Single edits to an antibody Fv against a DUF503 domain-containing protein

The target is a DUF503 domain-containing protein from Thermotogota: MNIGVVNLRVRLFGVRSLKEKRGILRRLMNDLRKKYNISISEVGAHDSKNFFEIGIAMVNTDKAFIEKVFDAIIDYLELYPGMEVEEAEREVW

The starting Fv, numbered sequentially along each chain: VH: QVQLVQSGAEVKKPGSSVKVSCKASGYTSKIDVINWVRQAPGQGLEYLGIINPNRGVMNYNEKFKGRVTITADKSTSTAYMELSSLRSEDTAVYYCARNYSYNGIYVDGLGVWGQGTMVTVSS VL: DVVMTQSPLSLPVTLGQPASISCRSSQSLVDSAGYIFLYWFQQRPGQSPRRLIYQGSYRDSGVPDRFSGSGSGTDFTLKISRVEAEDVGVYYCMQGRELIPTFGQGTKLEIK

Modelled complex:
């Protein structure tokens, strides 16, 4: 059994309020949960409209598959309108 | 004022490939993406794919996966779309488009379009 | 995929009269914060598409105020209060809720 975790710090552009950020983040997390077999939650920057931090965890028998899923999530965020992934800290064991 | 300038019209034989360029004038940021859309004569708009030139990340409409290749050269602020194994149905105007981003203001939804590149595939 | 359906597909209008174009999505385009991922484009004959309305109701710079966008959820409308000759063209709605956008079929506006 392998366990993967990744912490992502993401910058947001053009967000006008914390309510708007929280709506974006709720939608994003729900979409990712539907697409991938992951656990995902906001883990920092809760009071910033310009950033969010999310933690993602996954178990699988294939370490390389975990890495592919994390790569796909990061790639999705890099194409998402108005987002920039500033930091990605991952560990798979 | 941001502009997208595309390469000129092309006439191609079936089975060949075409590479259309799209040069962005003005400032580009790390979050700017270039979208590719086509329009066959008398038809609607059809999405091909997207690239973030600064990150080298791209995604394709599944309909075209395997035939379309989207690349970029960030040093020249130019994106490229190459469509291979051309058929007569690929005859269309090919557009690049981007979201608008200006110093802390970001508006999604393809606010800037290139002039279009006519690609004619005839046997 | 989110399916976008426009009506009518052909819209002959008398100069100076109002016009209305409907767009329906297969999924809600409004998020929990009220953000609307619906966009309207005009394509004049022989030209590139031009965005008219972003985020459901905001006019782009240089778009005349006779154009207005409205709607929420899955139902959206573009209205032209007084059609002018320069308004001839094809109008498209587009969803931006997903990474890969999808377009409506287009509505051809003509002066009768």
């Amino acid at each position: 059994m392998n366990i993967g975790v990744v912490n992502l710090r993401v910058r947001l552009f053009g967000v006008r309020s914390l309510k708007e950020k929280r709506g974006i983040l709720r939608r994003l997390m729900n979409d990712l949960r539907k697409k991938y077999n992951i656990s995902i939650s906001e883990v920092g920057a809760h009071d910033s409209k310009n950033f969010f931090e999310i933690g993602i965890a996954m178990v699988n028998t294939d370490k390389a598959f975990i890495e592919k899923v994390f790569d796909a999530i990061i790639d999705y965020l890099e194409l998402y309108p108005g987002m920039e992934v500033e930091e990605a800290e991952r560990e798979v064991w | 004022q941001v502009q997208l300038v595309q390469s000129g019209a092309e006439v191609k034989k079936p089975g060949s490939s075409v590479k259309v360029s799209c040069k962005a004038s003005g400032y580009t940021s790390k979050i700017d993406v270039i979208n590719w859309v086509r329009q066959a004569p008398g038809q609607g708009l059809e999405y091909l794919g997207i690239i973030n030139p600064n990150r080298g990340v791209m995604n394709y409409n599944e309909k075209f996966k395997g035939r379309v290749t989207i690349t970029a050269d960030k040093s020249t602020s130019t994106a490229y779309m190459e469509l291979s194994s051309l058929r007569s149905e690929d005859t269309a105007v090919y557009y690049c488009a981007r979201n608008y981003s200006y110093n802390g203001i970001y508006v999604d939804g393809l606010g800037v379009w290139g002039q279009g590149t006519m690609v004619t595939v005839s046997s | 995929d989110v399916v976008m359906t426009q009506s009518p597909l052909s819209l002959p209008v008398t100069l100076g009269q109002p016009a209305s174009i409907s767009c329906r999505s297969s999924q809600s385009l409004v998020d929990s914060a009220g953000y609307i991922f619906l966009y309207w484009f005009q394509q004049r004959p022989g030209q590139s598409p031009r965005r008219l309305i972003y985020q459901g109701s905001y006019r782009d710079s240089g778009v005349p105020d006779r154009f207005s966008g409205s709607g929420s959820g899955t139902d959206f409308t573009l209205k032209i209060s007084r059609v002018e000759a320069e308004d001839v063209g094809v109008y498209y709605c587009m969803q931006g809720r997903e990474l890969i956008p999808t377009f409506g079929q287009g509505t051809k506006l003509e002066i009768k």

All structures and binding effects here are computed, and none has been checked by experiment.

Trial 1. Grafting VL L99V onto the starting design, our initial baseline, loosens its predicted grip on the target. The leucine in CDR-L3 rests against target Y76 and L79, while the valine variant has no reliable binding pose. Valine is still hydrophobic but is a carbon shorter, so it probably cannot reach this helical patch as well.

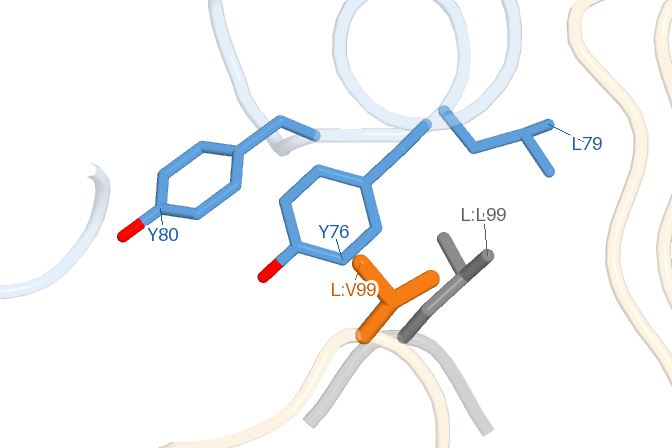
VL L99V near target Y76, L79 and Y80, with the old side chain in gray, the new one in orange and target residues in blue. Here and below, any dashes link polar atoms that lie close in one sampled model; the discussion ignores those that don't recur across predictions.

Trial 2. Under VH R55Y, predicted affinity drops sharply. This CDR-H2 arginine lies against target E78, forms salt bridges with E78 and E84, and hydrogen bonds to the backbone of V85. With tyrosine, the complex becomes uncertain. A neutral ring is presumably a poor substitute for a flexible, positive side chain at such an acidic site.

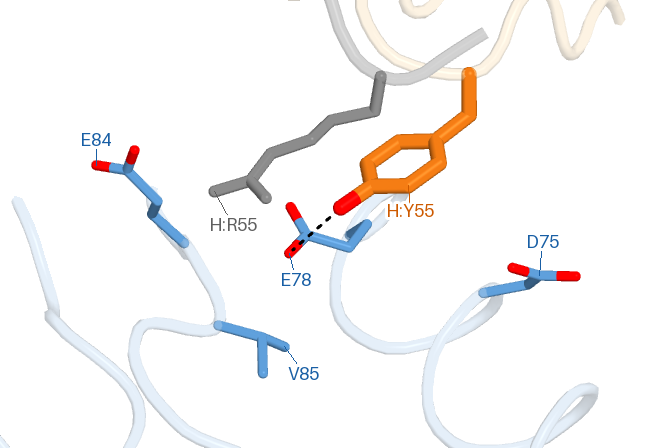
VH R55Y with target D75, E78, E84 and V85.

Trial 3. Variant VH D108G has far lower computed affinity than the baseline. The CDR-H3 aspartate sits against target P81, and the glycine variant cannot be placed with confidence. Glycine removes the side chain and frees the backbone, either of which could hurt.

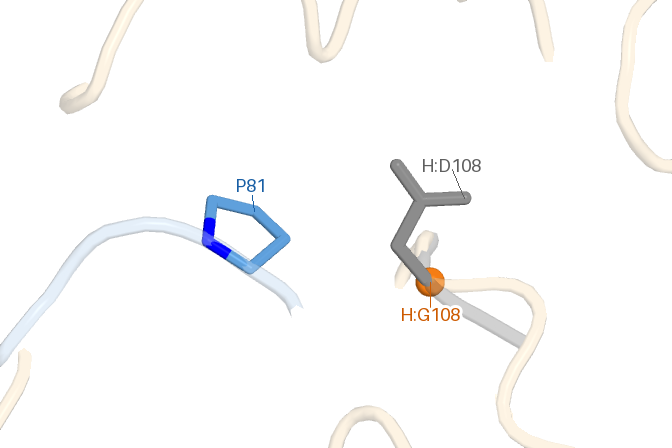
VH D108G laid onto the baseline pose, beside target P81.

Trial 4. If VH M58L is introduced, binding is expected to weaken greatly. The CDR-H2 methionine only grazes target L79, yet the leucine variant has no dependable pose. So marginal a contact does not explain so large a loss.

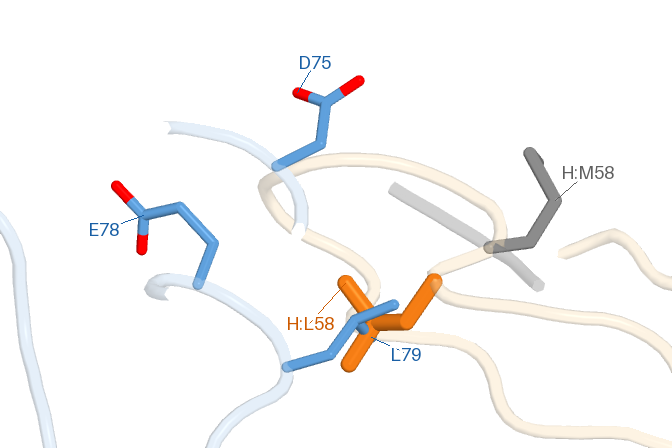
VH M58L overlaid on the baseline pose, with target D75, E78 and L79.

Trial 5. The VL R97Y variant is predicted to bind about as well as the baseline. The CDR-L3 arginine forms a salt bridge with target D31 but also presses against the like-charged target R27. Tyrosine keeps the packing on R27 and adds a backbone hydrogen bond to it, while giving up the bridge. Salt bridges from VH R55 to target E84 and from VL D31 to target R27 also disappear. Gains and losses seem to cancel, and arginine stays.

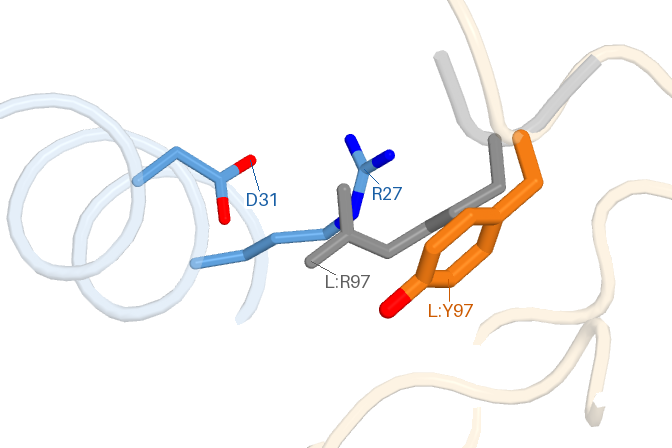
VL R97Y with target R27 and D31.

Trial 6. With VH V57T engineered in, the Fv is modelled as a looser partner. The CDR-H2 valine nestles against target D75 and L79, whereas threonine leaves the binding mode unresolved. The two are nearly the same shape, which suggests that a hydroxyl is unwelcome in the packing around L79.

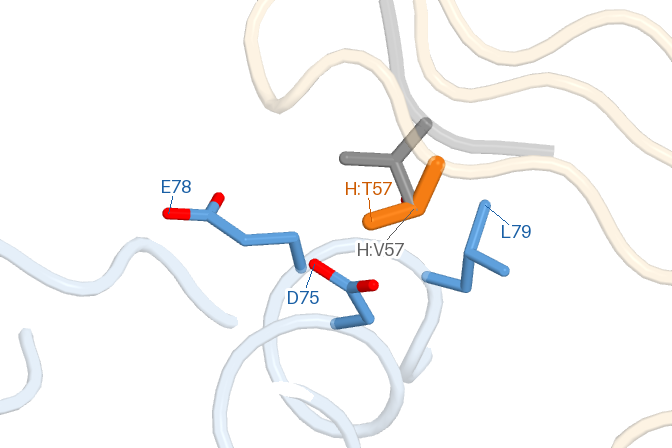
VH V57T laid onto the baseline pose, near target D75, E78 and L79.

Trial 7. Putting VL R97V on the baseline weakens its predicted grip. No trustworthy pose emerges to show what replaces the arginine's contacts with target R27 and D31. Valine cannot form the salt bridge and, unlike tyrosine, may offer little in return.

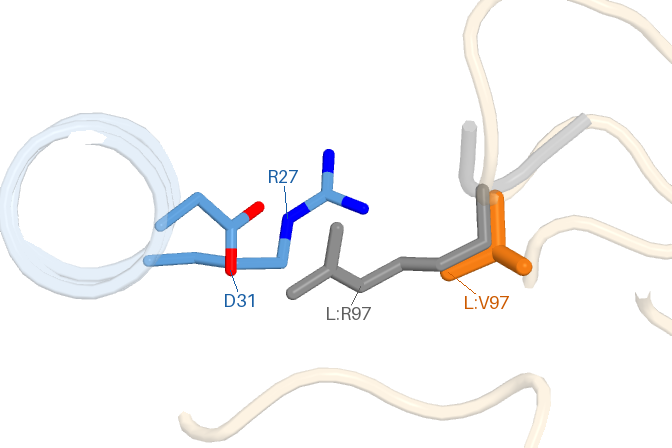
VL R97V beside target R27 and D31.

Trial 8. Under VH V33T, computed affinity goes up, and the edit joins the baseline. This CDR-H1 residue just brushes target L79 both before and after, so the contacts do not account for the gain. Threonine keeps the branched shape and adds a hydroxyl, which might suit the local surroundings better.

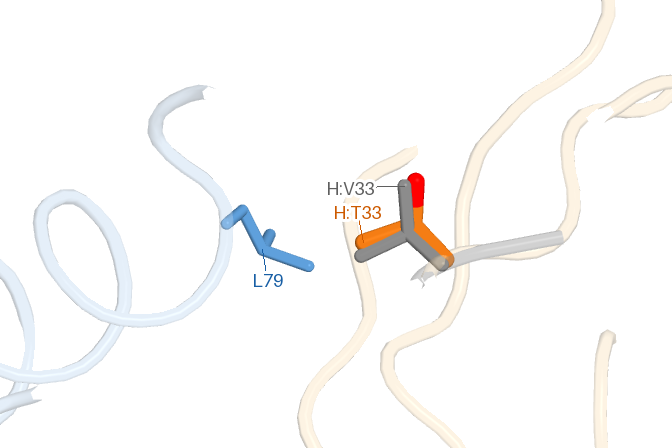
VH V33T beside target L79.

Trial 9. Variant VH D108A comes out far below the new baseline in predicted affinity. The aspartate's contact with target P81 gives way to an uncertain pose. Alanine lacks glycine's flexibility, so loss of the aspartate side chain now looks like the common cause.

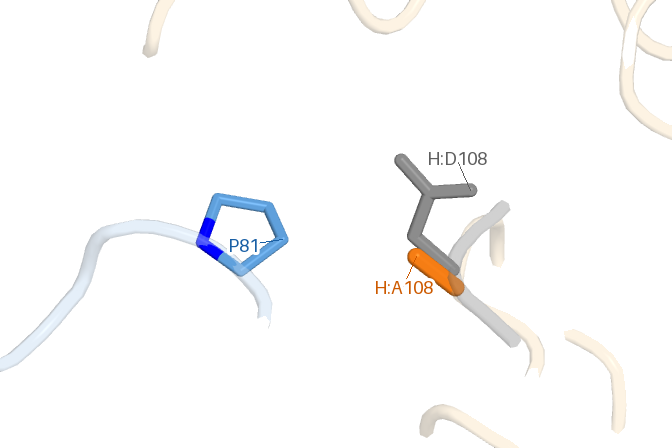
VH D108A overlaid on the baseline pose, with target P81.

Trial 10. If VH T33A is introduced, binding is predicted to become much weaker. Threonine makes only glancing contact with target L79, but with alanine the Fv has no convincing placement. Since valine and threonine both do better, their branched bulk may fill space or support the neighboring loops.

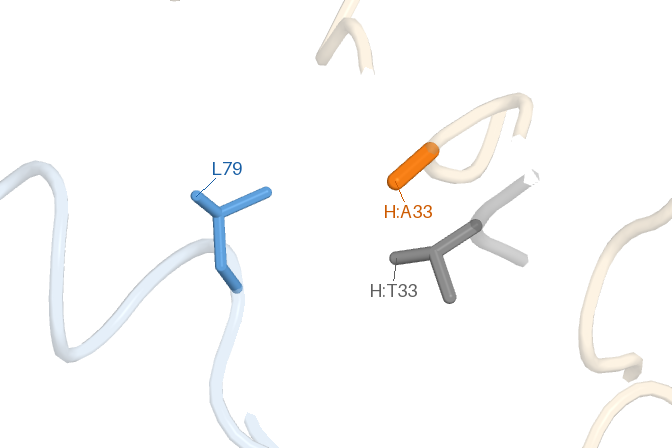
VH T33A next to target L79.

Trial 11. The VH D108K variant is modelled as a far weaker binder than the baseline. Lysine offers plenty of side chain in place of the aspartate at target P81, yet the pose is again unreliable. Aspartate's size or negative charge may help organize CDR-H3, though the proline contact alone cannot establish that.

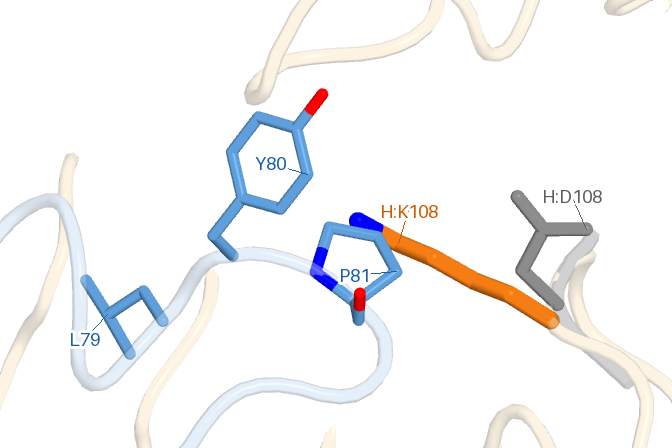
VH D108K laid onto the baseline pose, with target L79, Y80 and P81.

Trial 12. Engineering in VL A33D is expected to give the target a tighter partner, and the edit is kept. The CDR-L1 alanine only skims target K19 and G23, whereas aspartate forms a salt bridge with target R26. Elsewhere, VH I31 gains packing against target E84, and VH T33 against target L79. Matching an acid to this basic helix is the likeliest source of the gain.

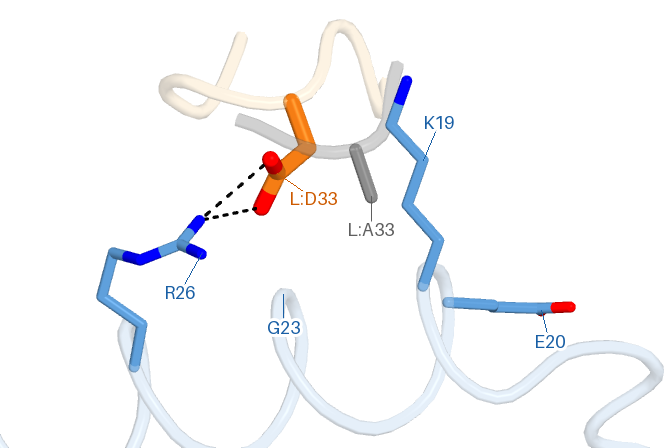
VL A33D with target K19, E20, G23 and R26.

Trial 13. Adding VH N52Q to the baseline greatly loosens its computed grip. The CDR-H2 asparagine hydrogen bonds to the backbone of target E78, and the glutamine variant has no well-defined pose. Both carry an amide, so the extra methylene probably spoils the geometry of that bond.

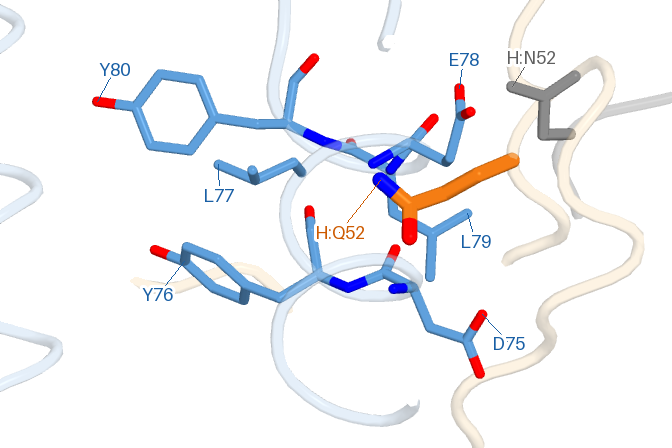
VH N52Q overlaid on the baseline pose, with target D75 through Y80.

Trial 14. Under VL D31G, predicted affinity rises, and this becomes the baseline. The CDR-L1 aspartate has both packing and a salt bridge with target R27, which glycine hardly reaches. However, VL D33 switches its bridge from target R26 to R27 and settles against it, while VL R97 stops pressing on R27. The benefit may come from keeping an acid on R27 while easing contact between two positive charges.

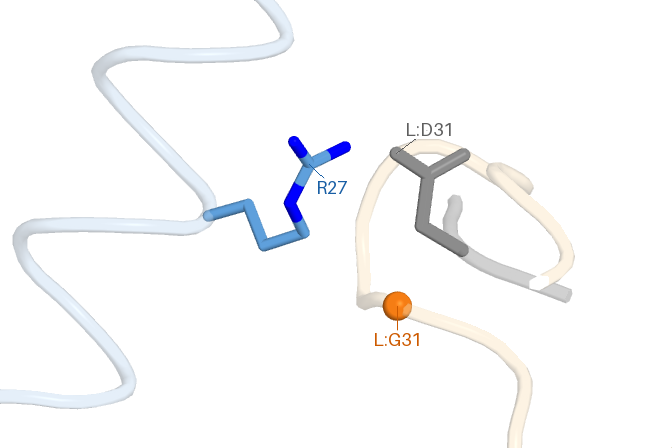
VL D31G beside target R27.

Trial 15. Variant VH M58T has higher modelled affinity than the baseline and is carried forward. Threonine, like methionine, makes only faint contact with target L79, leaving the gain unexplained. Leucine fares very differently here, albeit on an earlier baseline, so an indirect effect on the shape of CDR-H2 is possible.

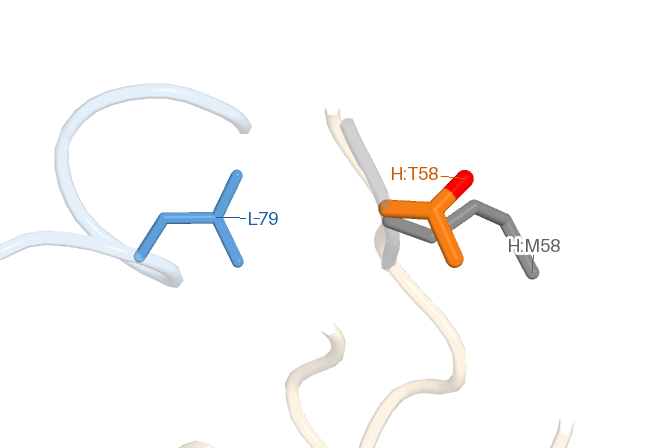
VH M58T next to target L79.

Trial 16. If VL R97H is introduced, binding is expected to weaken severely. Arginine's salt bridge with target D31 is lost, and histidine merely grazes target R27. As with valine, the likely problem is giving up the bridge without the compensating contacts that tyrosine makes.

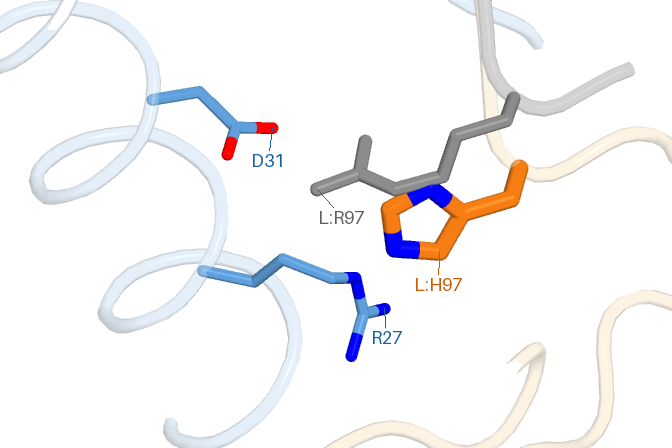
VL R97H with target R27 and D31.

Trial 17. The VL S32Q variant is a weaker predicted binder than the baseline, so serine stays. That CDR-L1 serine lightly touches target R26, R27 and N30, while glutamine lies against N30 and hydrogen bonds to it. The added contacts do not explain the loss, though ordering a long polar side chain could cost more than they return.

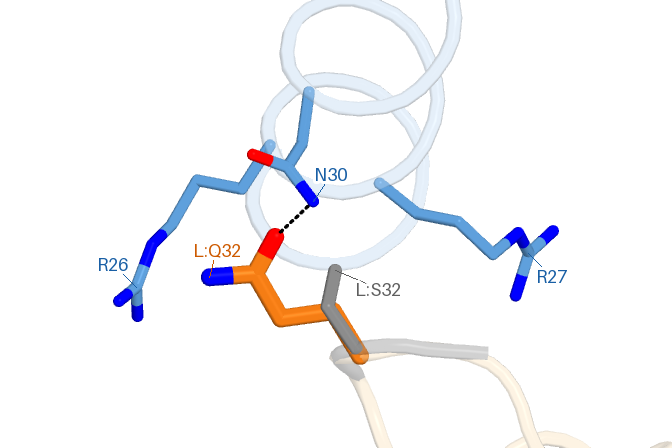
VL S32Q with target R26, R27 and N30.

The best design is the baseline from trial 15, which carries VH V33T+M58T and VL D31G+A33D and is predicted to bind far better than the start, with a confidently modelled interface: VH: QVQLVQSGAEVKKPGSSVKVSCKASGYTSKIDTINWVRQAPGQGLEYLGIINPNRGVTNYNEKFKGRVTITADKSTSTAYMELSSLRSEDTAVYYCARNYSYNGIYVDGLGVWGQGTMVTVSS VL: DVVMTQSPLSLPVTLGQPASISCRSSQSLVGSDGYIFLYWFQQRPGQSPRRLIYQGSYRDSGVPDRFSGSGSGTDFTLKISRVEAEDVGVYYCMQGRELIPTFGQGTKLEIK

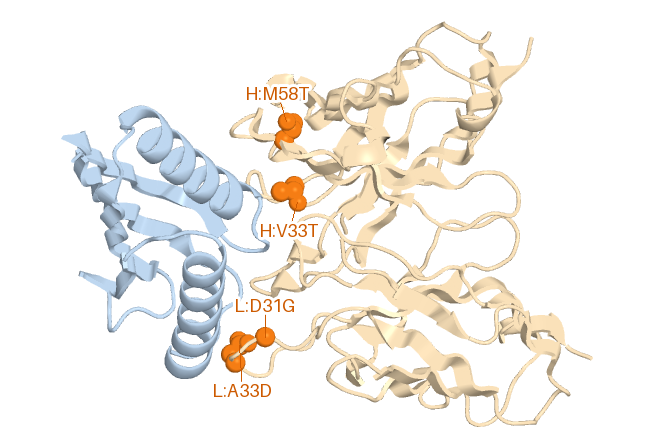
The whole final complex, with the target in pale blue, the Fv in pale orange and side chains that differ from the start as orange spheres.

For this target, the predictions favor a hydrophobic cluster around target L79, supplied by VH I50, VH V57 and VL L99, with the leucine also reaching target Y76. Avoid shortening VL L99 or making VH V57 polar. Threonine is the best residue tried at VH 33, where it joins this cluster, and at VH 58, where its role appears indirect. Alanine at the former and leucine at the latter are strongly disfavored.

Along target E78 to E84, the models favor an arginine at VH 55 to pair with E78 and the short amide of VH N52 to meet its backbone. They also favor aspartate at VH 108 against target P81, where glycine, alanine and lysine all do much worse. VH Y106 covers target P81 and G82, and VH I31 covers target F13 and E84, although neither position is varied here.

At the helix bearing target R27, the preferred arrangement is an acid at VL 33, glycine at VL 31 and a small serine at VL 32, with the rings of VL Y35 and F37 against R27. Keep VL R97 for its salt bridge with target D31: tyrosine only matches it in the starting design, and valine and histidine both lower predicted affinity.